User: The target is tRNA-uridine aminocarboxypropyltransferase, from Gammaproteobacteria, and the binder is an 85-residue minibinder. Everything we say here about structures and binding is computed, and nothing has been measured.
Target sequence: MSRNVCSQCYRPQKTCICEFIQPIDNHIEIGILQHPTEVKQTKGTAIIANLALNRSQIWVGELISELPGLVDWLNDDNPIYLLYPKIDNQSENYQSWSIDDVKVKTPQHIKILILDGTWRKTFKMMQLNPELRALPRIELKPEFESQYKVRKQKDSGSLSTVEAVYELLSQLENDAEKFQPLLDAFNKMQQQQLAFSKKSE
Starting binder, the first parent: SVEKSARFVEQIQRNIAVLKQLQDPELKRRMIAFMLYRVEKNNLEPEFLRQLIGIFEKLIAETKDPAVKRRLEAVLQELKEKLAQ

A model of the two together, with the target as the first chain:
């Protein structure tokens, strides 16, 4: 690591976000498979979720077979759901669940896998990794599913990774206040970015 | 437990559904290797092992590609060995 880069958040020291992070003792574990091109993105939000959530893991790569930690994570006792936008005209059969259905059907300790990347990148990950296509999927509520789908399809954010994590966990654990620090950190990061943008003007 | 074993069977059936849709031989090999790894790593109740044996016997009988058939037979053999324990 360069001494000008934070070893925790991987941002330049002067735009480090670690002071914005408040730890959260989440019950439902979040796994993030991050496309390699997302690691250096200063606007990326997956790192906020990974740093704040006590039960979270992040893997960088495109092929699950090259990530033995993720292979083991996928093969444990707890049920795993994939958050991935619905694709119209798919011939592929997959099982999809609302948040309410997941809460009724599954034990308290479930895990959720999230793909972090643009639409093209996450679509390619799905094609390259049949293991992901076999996972049951969890849907955001309709008002957020549309925003999530638009972000993935247009490579522009109306609902970021950390915002999707907030929506999932606040509802699955019935505790929006517990997860508010995710949004607070996100807002502080955005304010920091705006401040630096004004300086360069 | 019985709930864990039932969830495992559902997961394997989803893996098989995906396998049947794959055209790329390398992706088929990887999915079967993934299923074998999962069978090796999990302890299942005997009734669910017998259910999976039946599922793989039918799948093998439906499979024409010799390489795919041999890989599926490795999964079947592992299931049978676990049942015998």
């Amino acid at each position: 690591m360069s001494r000008n880069v934070c070893s925790q958040c991987y941002r330049p020291q002067k735009t480090c976000i670690c002071e914005f992070i408040q730890p959260i003792d989440n019950h439902i574990e979040i796994g993030i498979l991050q496309h390699p091109t997302e690691v250096k993105q200063t606007k990326g939000t997956a790192i906020i979720a990974n740093l704040a959530l006590n039960r979270s893991q992040i893997w960088v790569g495109e092929l699950i077979s090259e990530l033995p930690g993720l292979v083991d994570w996928l093969n444990d006792d707890n049920p795993i759901y994939l958050l991935y936008p619905k694709i119209d005209n798919q011939s592929e059969n997959y099982q999809s669940w609302s948040i309410d259905d997941v809460k009724v059907k599954t034990p308290q300790h479930i895990k959720i896998l999230i793909l972090d990347g643009t639409w093209r990148k996450t679509f390619k990950m799905m094609q390259l990794n049949p293991e992901l296509r076999a996972l049951p999927r969890i849907e955001l509520k309709p008002e957020f599913e549309s925003q999530y789908k638009v972000r993935k399809q247009k490579d522009s954010g109306s609902l970021s990774t950390v915002e999707a994590v907030y929506e999932l966990l606040s509802q699955l654990e019935n505790d929006a206040e517990k997860f508010q620090p995710l949004l607070d950190a996100f807002n502080k990061m955005q304010q920091q970015q705006l401040a630096f943008s004004k300086k360069s003007e | 437990s019985v709930e864990k074993s039932a969830r495992f069977v559902e997961q394997i059936q989803r893996n098989i559904a995906v396998l049947k849709q794959l055209q790329d031989p390398e992706l088929k090999r990887r999915m079967i290797a993934f299923m074998l790894y999962r069978v090796e790593k999990n302890n299942l109740e005997p009734e669910f092992l017998r259910q999976l044996i039946g599922i793989f016997e039918k799948l093998i009988a439906e499979t024409k590609d010799p390489a795919v058939k041999r890989r599926l037979e490795a999964v079947l053999q592992e299931l049978k060995e676990k049942l015998a324990q």
The first candidate carries the edit V68E, in the binder's helix 4. What does a new negative charge do there?

Advisor: It leaves predicted affinity about the same, so the parent stays as it is. Neither V68 nor E68 has a steady contact with the target in the model. The likely reason for the flat result is simply distance: a charge this far from the interface has little to act on.

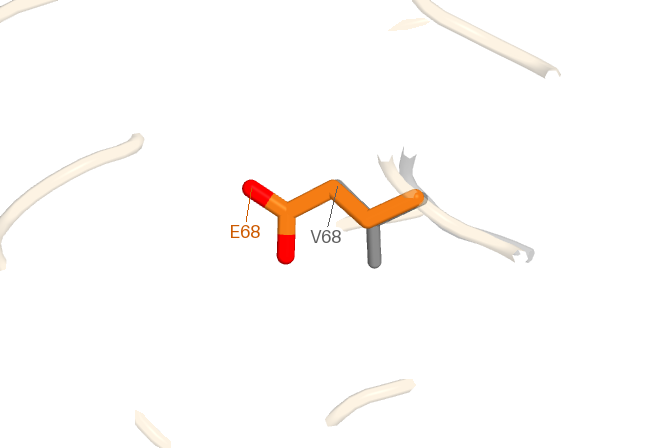
Close-up of V68E, with the old side chain in gray and the new one in orange; no target residue (blue) is close enough to be drawn. Each close-up shows one of several predicted models, with close polar atoms joined by dashes; the text counts only contacts that most of the models share.

User: Next is M31I, in the binder's helix 2. M31 packs against the target's P130. Does a branched side chain serve as well?

Advisor: About as well: the candidate ranks level with the parent, which is kept. I31 still rests against P130. Both side chains are hydrophobic and similar in size, which probably explains why the swap is tolerated.

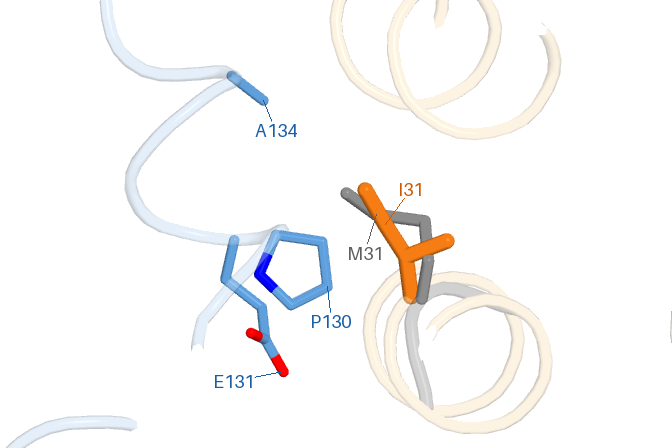
Close-up of M31I beside target residues P130, E131 and A134.

User: L27F is also in helix 2, and L27 touches P130 too. What happens when an aromatic ring replaces the leucine?

Advisor: The edit is predicted to diminish binding by a wide margin, and it is dropped. L27 packs on P130 in the parent, but with F27 the model no longer settles on a trustworthy placement of the binder, so the new contacts can't be read. Phenylalanine is larger than leucine, and the extra bulk may be hard to fit here.

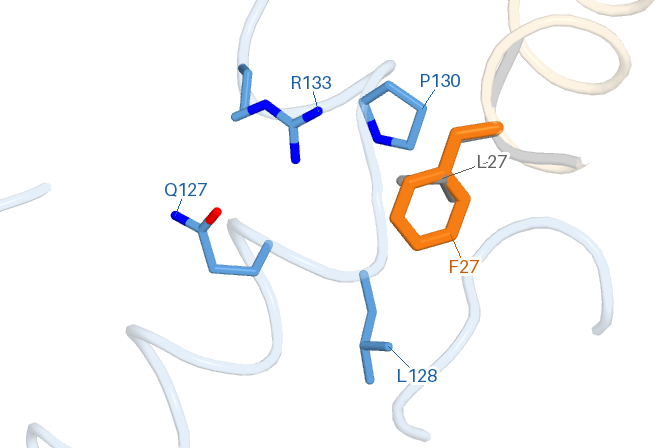
Close-up of L27F beside target residues Q127, L128, P130 and R133.

User: Now R14H, in helix 1. R14 hydrogen-bonds to the target's Q95 and to the backbone of A134, and it packs on A134 and P136. Can histidine cover that?

Advisor: Apparently not. The candidate ranks far lower than the parent, and R14 stays. Here too the model gives no reliable pose, so there is no telling which contacts H14 keeps. Histidine is shorter than arginine and usually carries less positive charge, so it may not be able to replace this whole set of contacts.

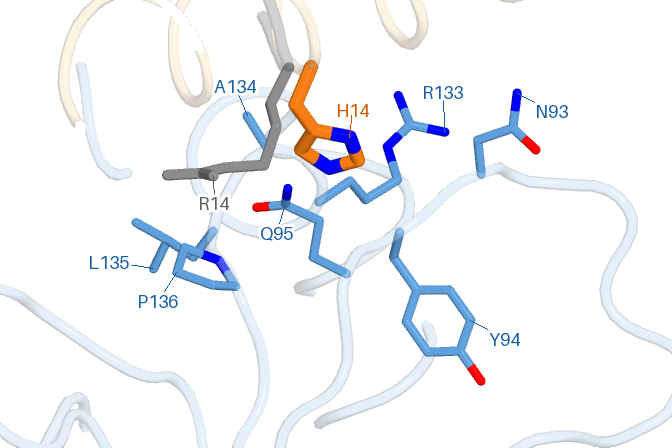
Close-up of R14H beside target residues N93, Y94, Q95, R133, A134, L135 and P136.

User: N42R is in the loop after helix 2, where N42 hydrogen-bonds to the target's N75. What does the longer, charged side chain do?

Advisor: It is expected to enhance affinity, and the candidate becomes the new parent. R42 keeps a hydrogen bond to N75 and adds one to the backbone of D76, plus a salt bridge with D77. A positive charge suits acidic D77, so the added contacts may contribute, though the model can't prove that they cause the gain.

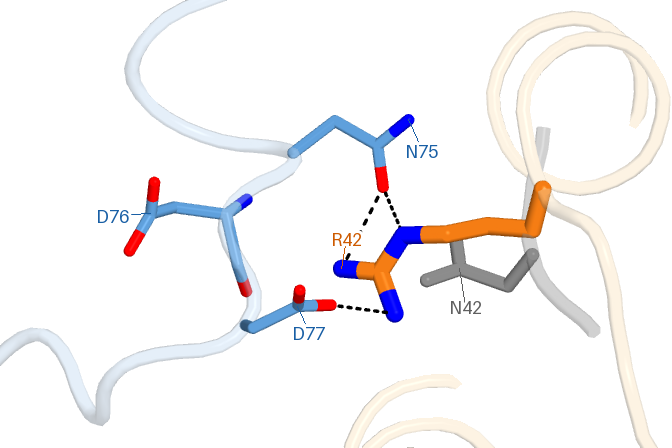
Close-up of N42R beside target residues N75, D76 and D77.

User: With R42 in the parent, the next edit is A6E, near the start of helix 1. Does a negative charge matter at this position?

Advisor: Hardly: predicted affinity is unchanged, and the parent keeps A6. Neither side chain makes a steady contact with the target. As with V68E, the edit probably sits too far from the target to count.

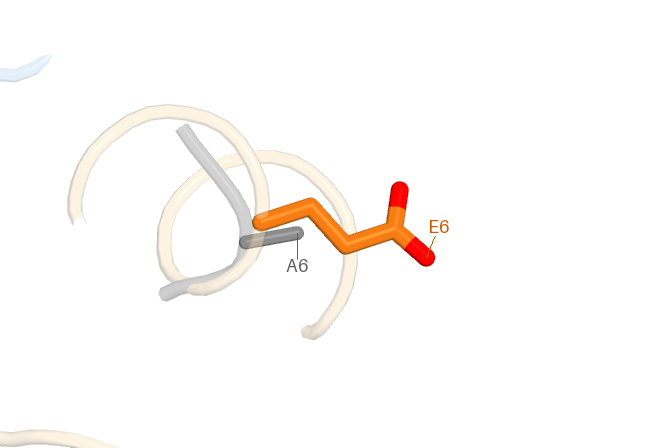
Close-up of A6E, with no target residue near enough to be drawn.

User: F8N is in helix 1 as well. F8 only grazes the target's N75. What if that aromatic ring becomes a small polar amide?

Advisor: The edit is predicted to boost binding, so N8 joins R42 in the new parent. The direct change is small, since N8 makes only marginal contact with D77. Elsewhere, Q11 gains a hydrogen bond to the backbone of A134 and F34 now packs on L74 and N75, while K4 loses its salt bridge with D77. A polar side chain may suit this polar, acidic edge better than a ring does, but the contacts don't fully account for the gain.

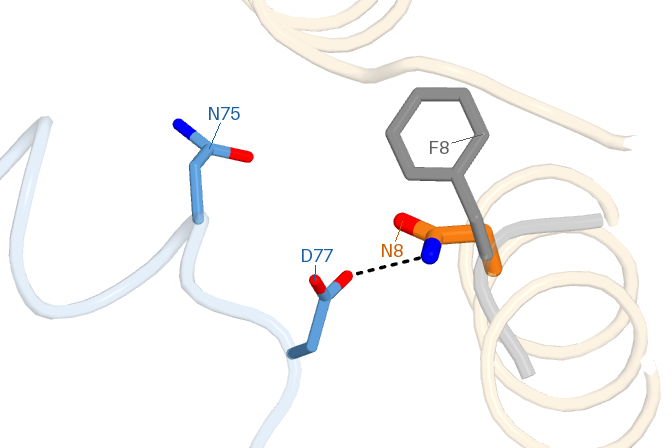
Close-up of F8N beside target residues N75 and D77.

User: Back to the loop, with R42F. In this parent, R42 hydrogen-bonds to the backbone of N75 and packs on N75 and D76. What does a ring do in its place?

Advisor: The candidate ranks about even with the parent, so R42 stays. F42 gives up the hydrogen bond but packs on N75, D76 and D77. K4 regains its salt bridge with D77, and K41 gains a hydrogen bond to the backbone of D72. These gains may offset the loss. At the least, a positive charge at position 42 doesn't look essential in this parent.

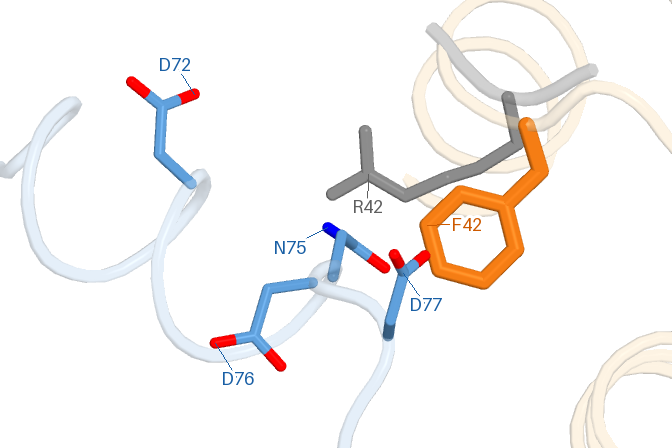
Close-up of R42F beside target residues D72, N75, D76 and D77.

User: L22A is in the loop between helices 1 and 2. L22 is another residue that packs on P130. How much does its size matter?

Advisor: A great deal, it seems: the edit is predicted to destabilize the complex severely, and L22 is kept. The model finds no dependable pose for the A22 version. Alanine offers much less hydrophobic surface than leucine, so lost packing against P130 is a reasonable explanation.

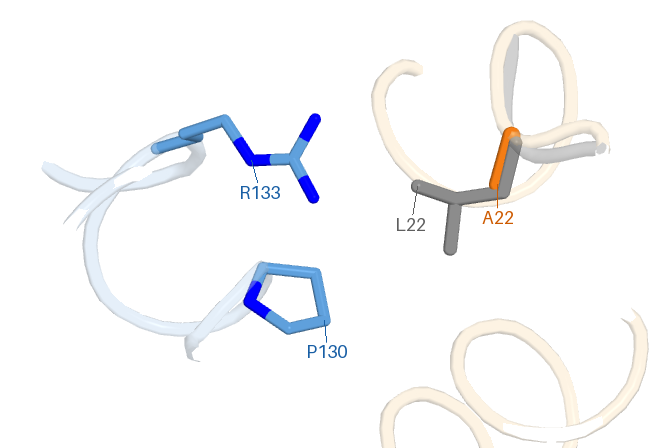
Close-up of L22A, laid onto the parent's pose, beside target residues P130 and R133.

User: K4R, in helix 1, swaps one positive side chain for another. K4 packs on the target's D77. Does arginine hold it better?

Advisor: Not by this prediction, which puts the two level, and the parent keeps K4. R4 still packs on D77 and adds a salt bridge with it, yet the ranking doesn't move. Both side chains are positive and suit an acidic partner, which may be why they are interchangeable here.

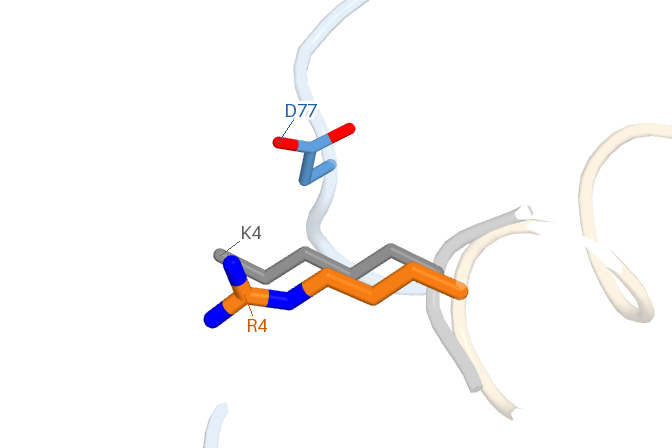
Close-up of K4R beside target residue D77.

User: F34L, in helix 2, replaces a ring with a smaller hydrophobic side chain. F34 packs on L74, N75 and E131. Is leucine enough?

Advisor: No, predicted affinity is far lower, and F34 remains. L34 packs only on E131, losing L74 and N75. Nearby, Y37 no longer packs on V71, nor R42 on N75. Leucine lacks the broad, flat face of phenylalanine, which probably helps F34 reach several target residues at once.

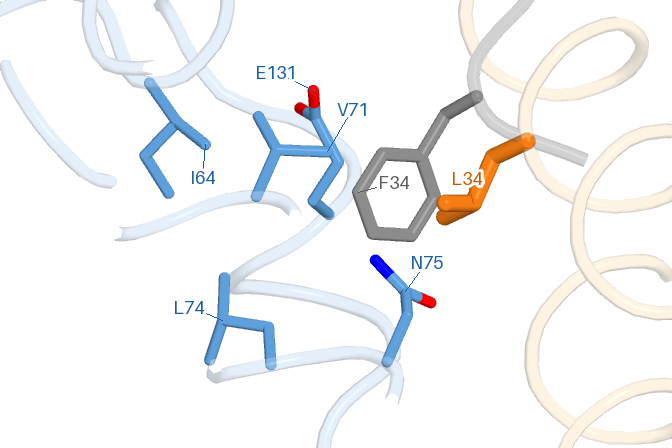
Close-up of F34L beside target residues I64, V71, L74, N75 and E131.

User: L27F comes up again, this time in the parent with N8 and R42. Does the changed background alter the verdict?

Advisor: It still ranks lower than the parent, though the drop is no longer a large one, and L27 stays. This time the pose can be read: F27 packs on both L128 and P130, while R14 stops packing on A134. So the ring gains a contact and still loses out. Its extra bulk may again be the problem, perhaps by disturbing its surroundings.

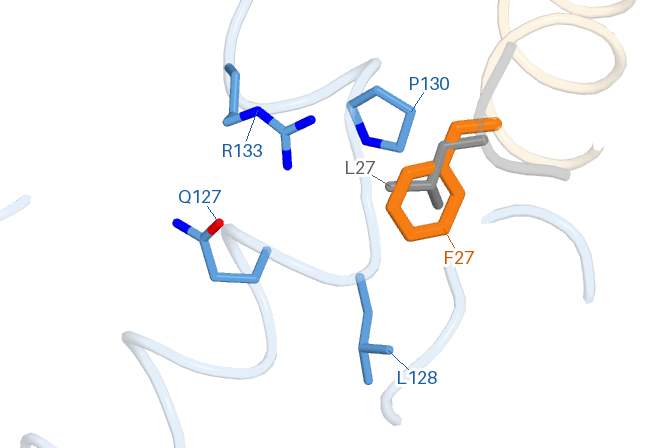
Close-up of L27F in the later parent, beside target residues Q127, L128, P130 and R133.

User: N15Q, in helix 1, lengthens a side chain that packs on A134. Does the extra reach help?

Advisor: It makes no real difference to predicted affinity, and N15 is kept. Q15 still packs on A134. K4 gains a salt bridge with D77, while R14 loses its packing on A134. Asparagine and glutamine carry the same polar amide group, so a near-neutral result is unsurprising.

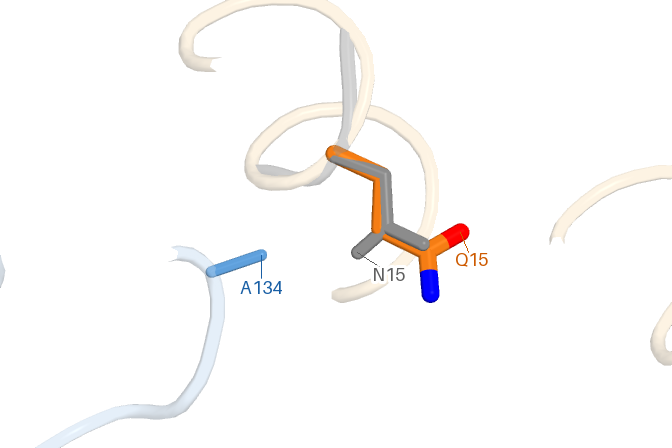
Close-up of N15Q beside target residue A134.

User: Q21N goes the other way, shortening a side chain near the end of helix 1. Q21 just reaches the target's N93. Is that touch worth keeping?

Advisor: The prediction barely registers its loss: the candidate ranks alongside the parent, which stays unchanged. N21 has no steady contact with the target. The original contact was so marginal that it probably contributed little.

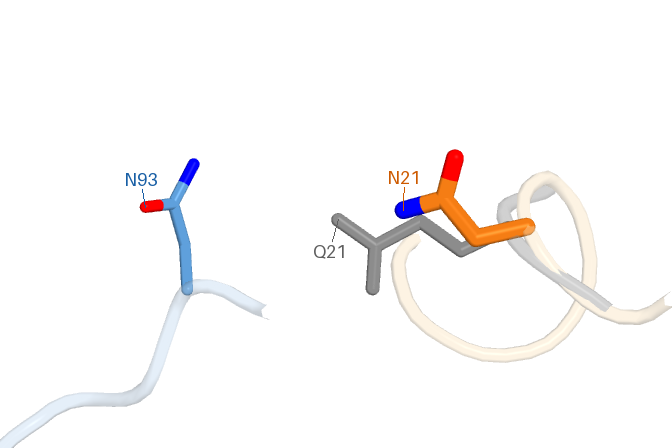
Close-up of Q21N beside target residue N93.

User: R30M, in helix 2, removes a positive charge. R30 hydrogen-bonds to N129 and to the backbone of L128, and forms a salt bridge with E131. Can hydrophobic packing make up for those?

Advisor: Not fully: the edit is expected to reduce affinity, and R30 is retained. M30 packs on P130, and L27 gains packing on L128, but both hydrogen bonds and the salt bridge disappear. Methionine has no charge to pair with E131, which is the likeliest reason for the drop.

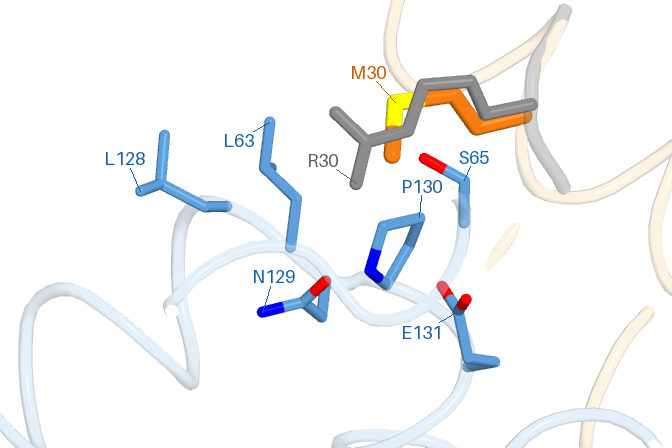
Close-up of R30M beside target residues L63, S65, L128, N129, P130 and E131.

User: R42N returns the loop position to its starting residue, now with N8 present. R42 hydrogen-bonds to the backbone of N75 and packs on N75 and D76. What does the shorter side chain do?

Advisor: It is predicted to stabilize the complex, and the candidate replaces the parent. N42 keeps the hydrogen bond to the backbone of N75 but not the packing. Around it, K41 now packs on N75 and D76, and R30 on S65. The smaller side chain may leave more room for K41, but the contacts don't settle why arginine helps in the starting design and asparagine does better here.

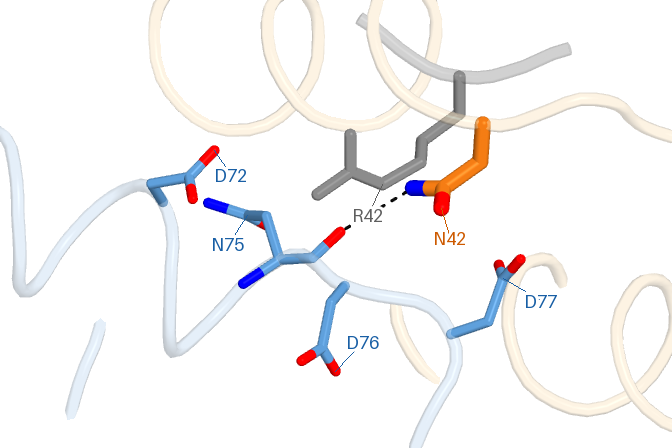
Close-up of R42N beside target residues D72, N75, D76 and D77.

User: Which design ranks best overall, and how does it differ from the start?

Advisor: The best is this last parent, which ranks far higher than the starting design. Since position 42 is back to asparagine, the only net change is F8N. In the final model, N8 hydrogen-bonds to D77.
Final binder: SVEKSARNVEQIQRNIAVLKQLQDPELKRRMIAFMLYRVEKNNLEPEFLRQLIGIFEKLIAETKDPAVKRRLEAVLQELKEKLAQ

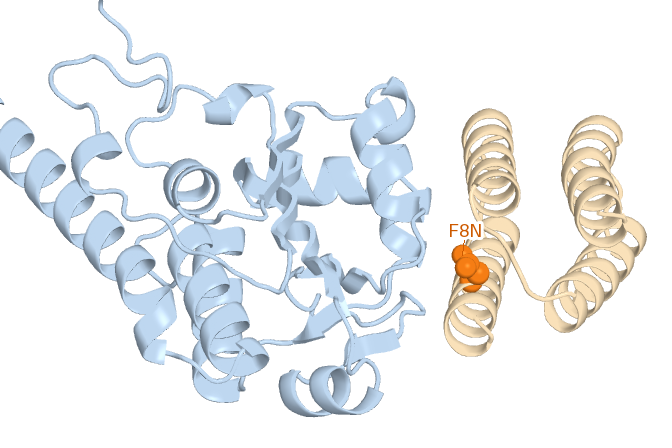
The whole final complex, with the target in pale blue, the binder in pale orange, and the side chain that differs from the start as orange spheres.

User: So what does this target want from a binder?

Advisor: The predictions favor a hydrophobic patch around P130, flanked by polar and charged contacts. L22 and L27 both pack on P130: cutting L22 to alanine is heavily penalized, and phenylalanine at 27 loses in both parents tried. M31 is more forgiving, since isoleucine does as well. F34 should stay aromatic, because leucine gives up much of its reach across L74 and N75.

Two arginines look important. R14 serves Q95 and A134, and histidine is a poor stand-in. R30 serves L128, N129 and E131, and methionine's packing doesn't compensate.

At the acidic edge formed by D72, D76 and D77, a positive side chain suits position 4, where lysine and arginine rank alike, and small, polar asparagine beats phenylalanine at position 8. Position 42 depends on its surroundings: arginine is favored over asparagine in the starting design, but the order reverses once N8 is present. R7, Y37, R38 and K41 also make contacts in the final model, but no edit tests them.

What to avoid, then, is extra bulk at 27, lost bulk at 22 or 34, and lost charge at 30. Edits that touch the target weakly or not at all, as at 6, 21 and 68, change little, although F8N shows that a marginal contact can still hide a useful position. More contacts don't guarantee a better ranking either, as F27 and R4 both show.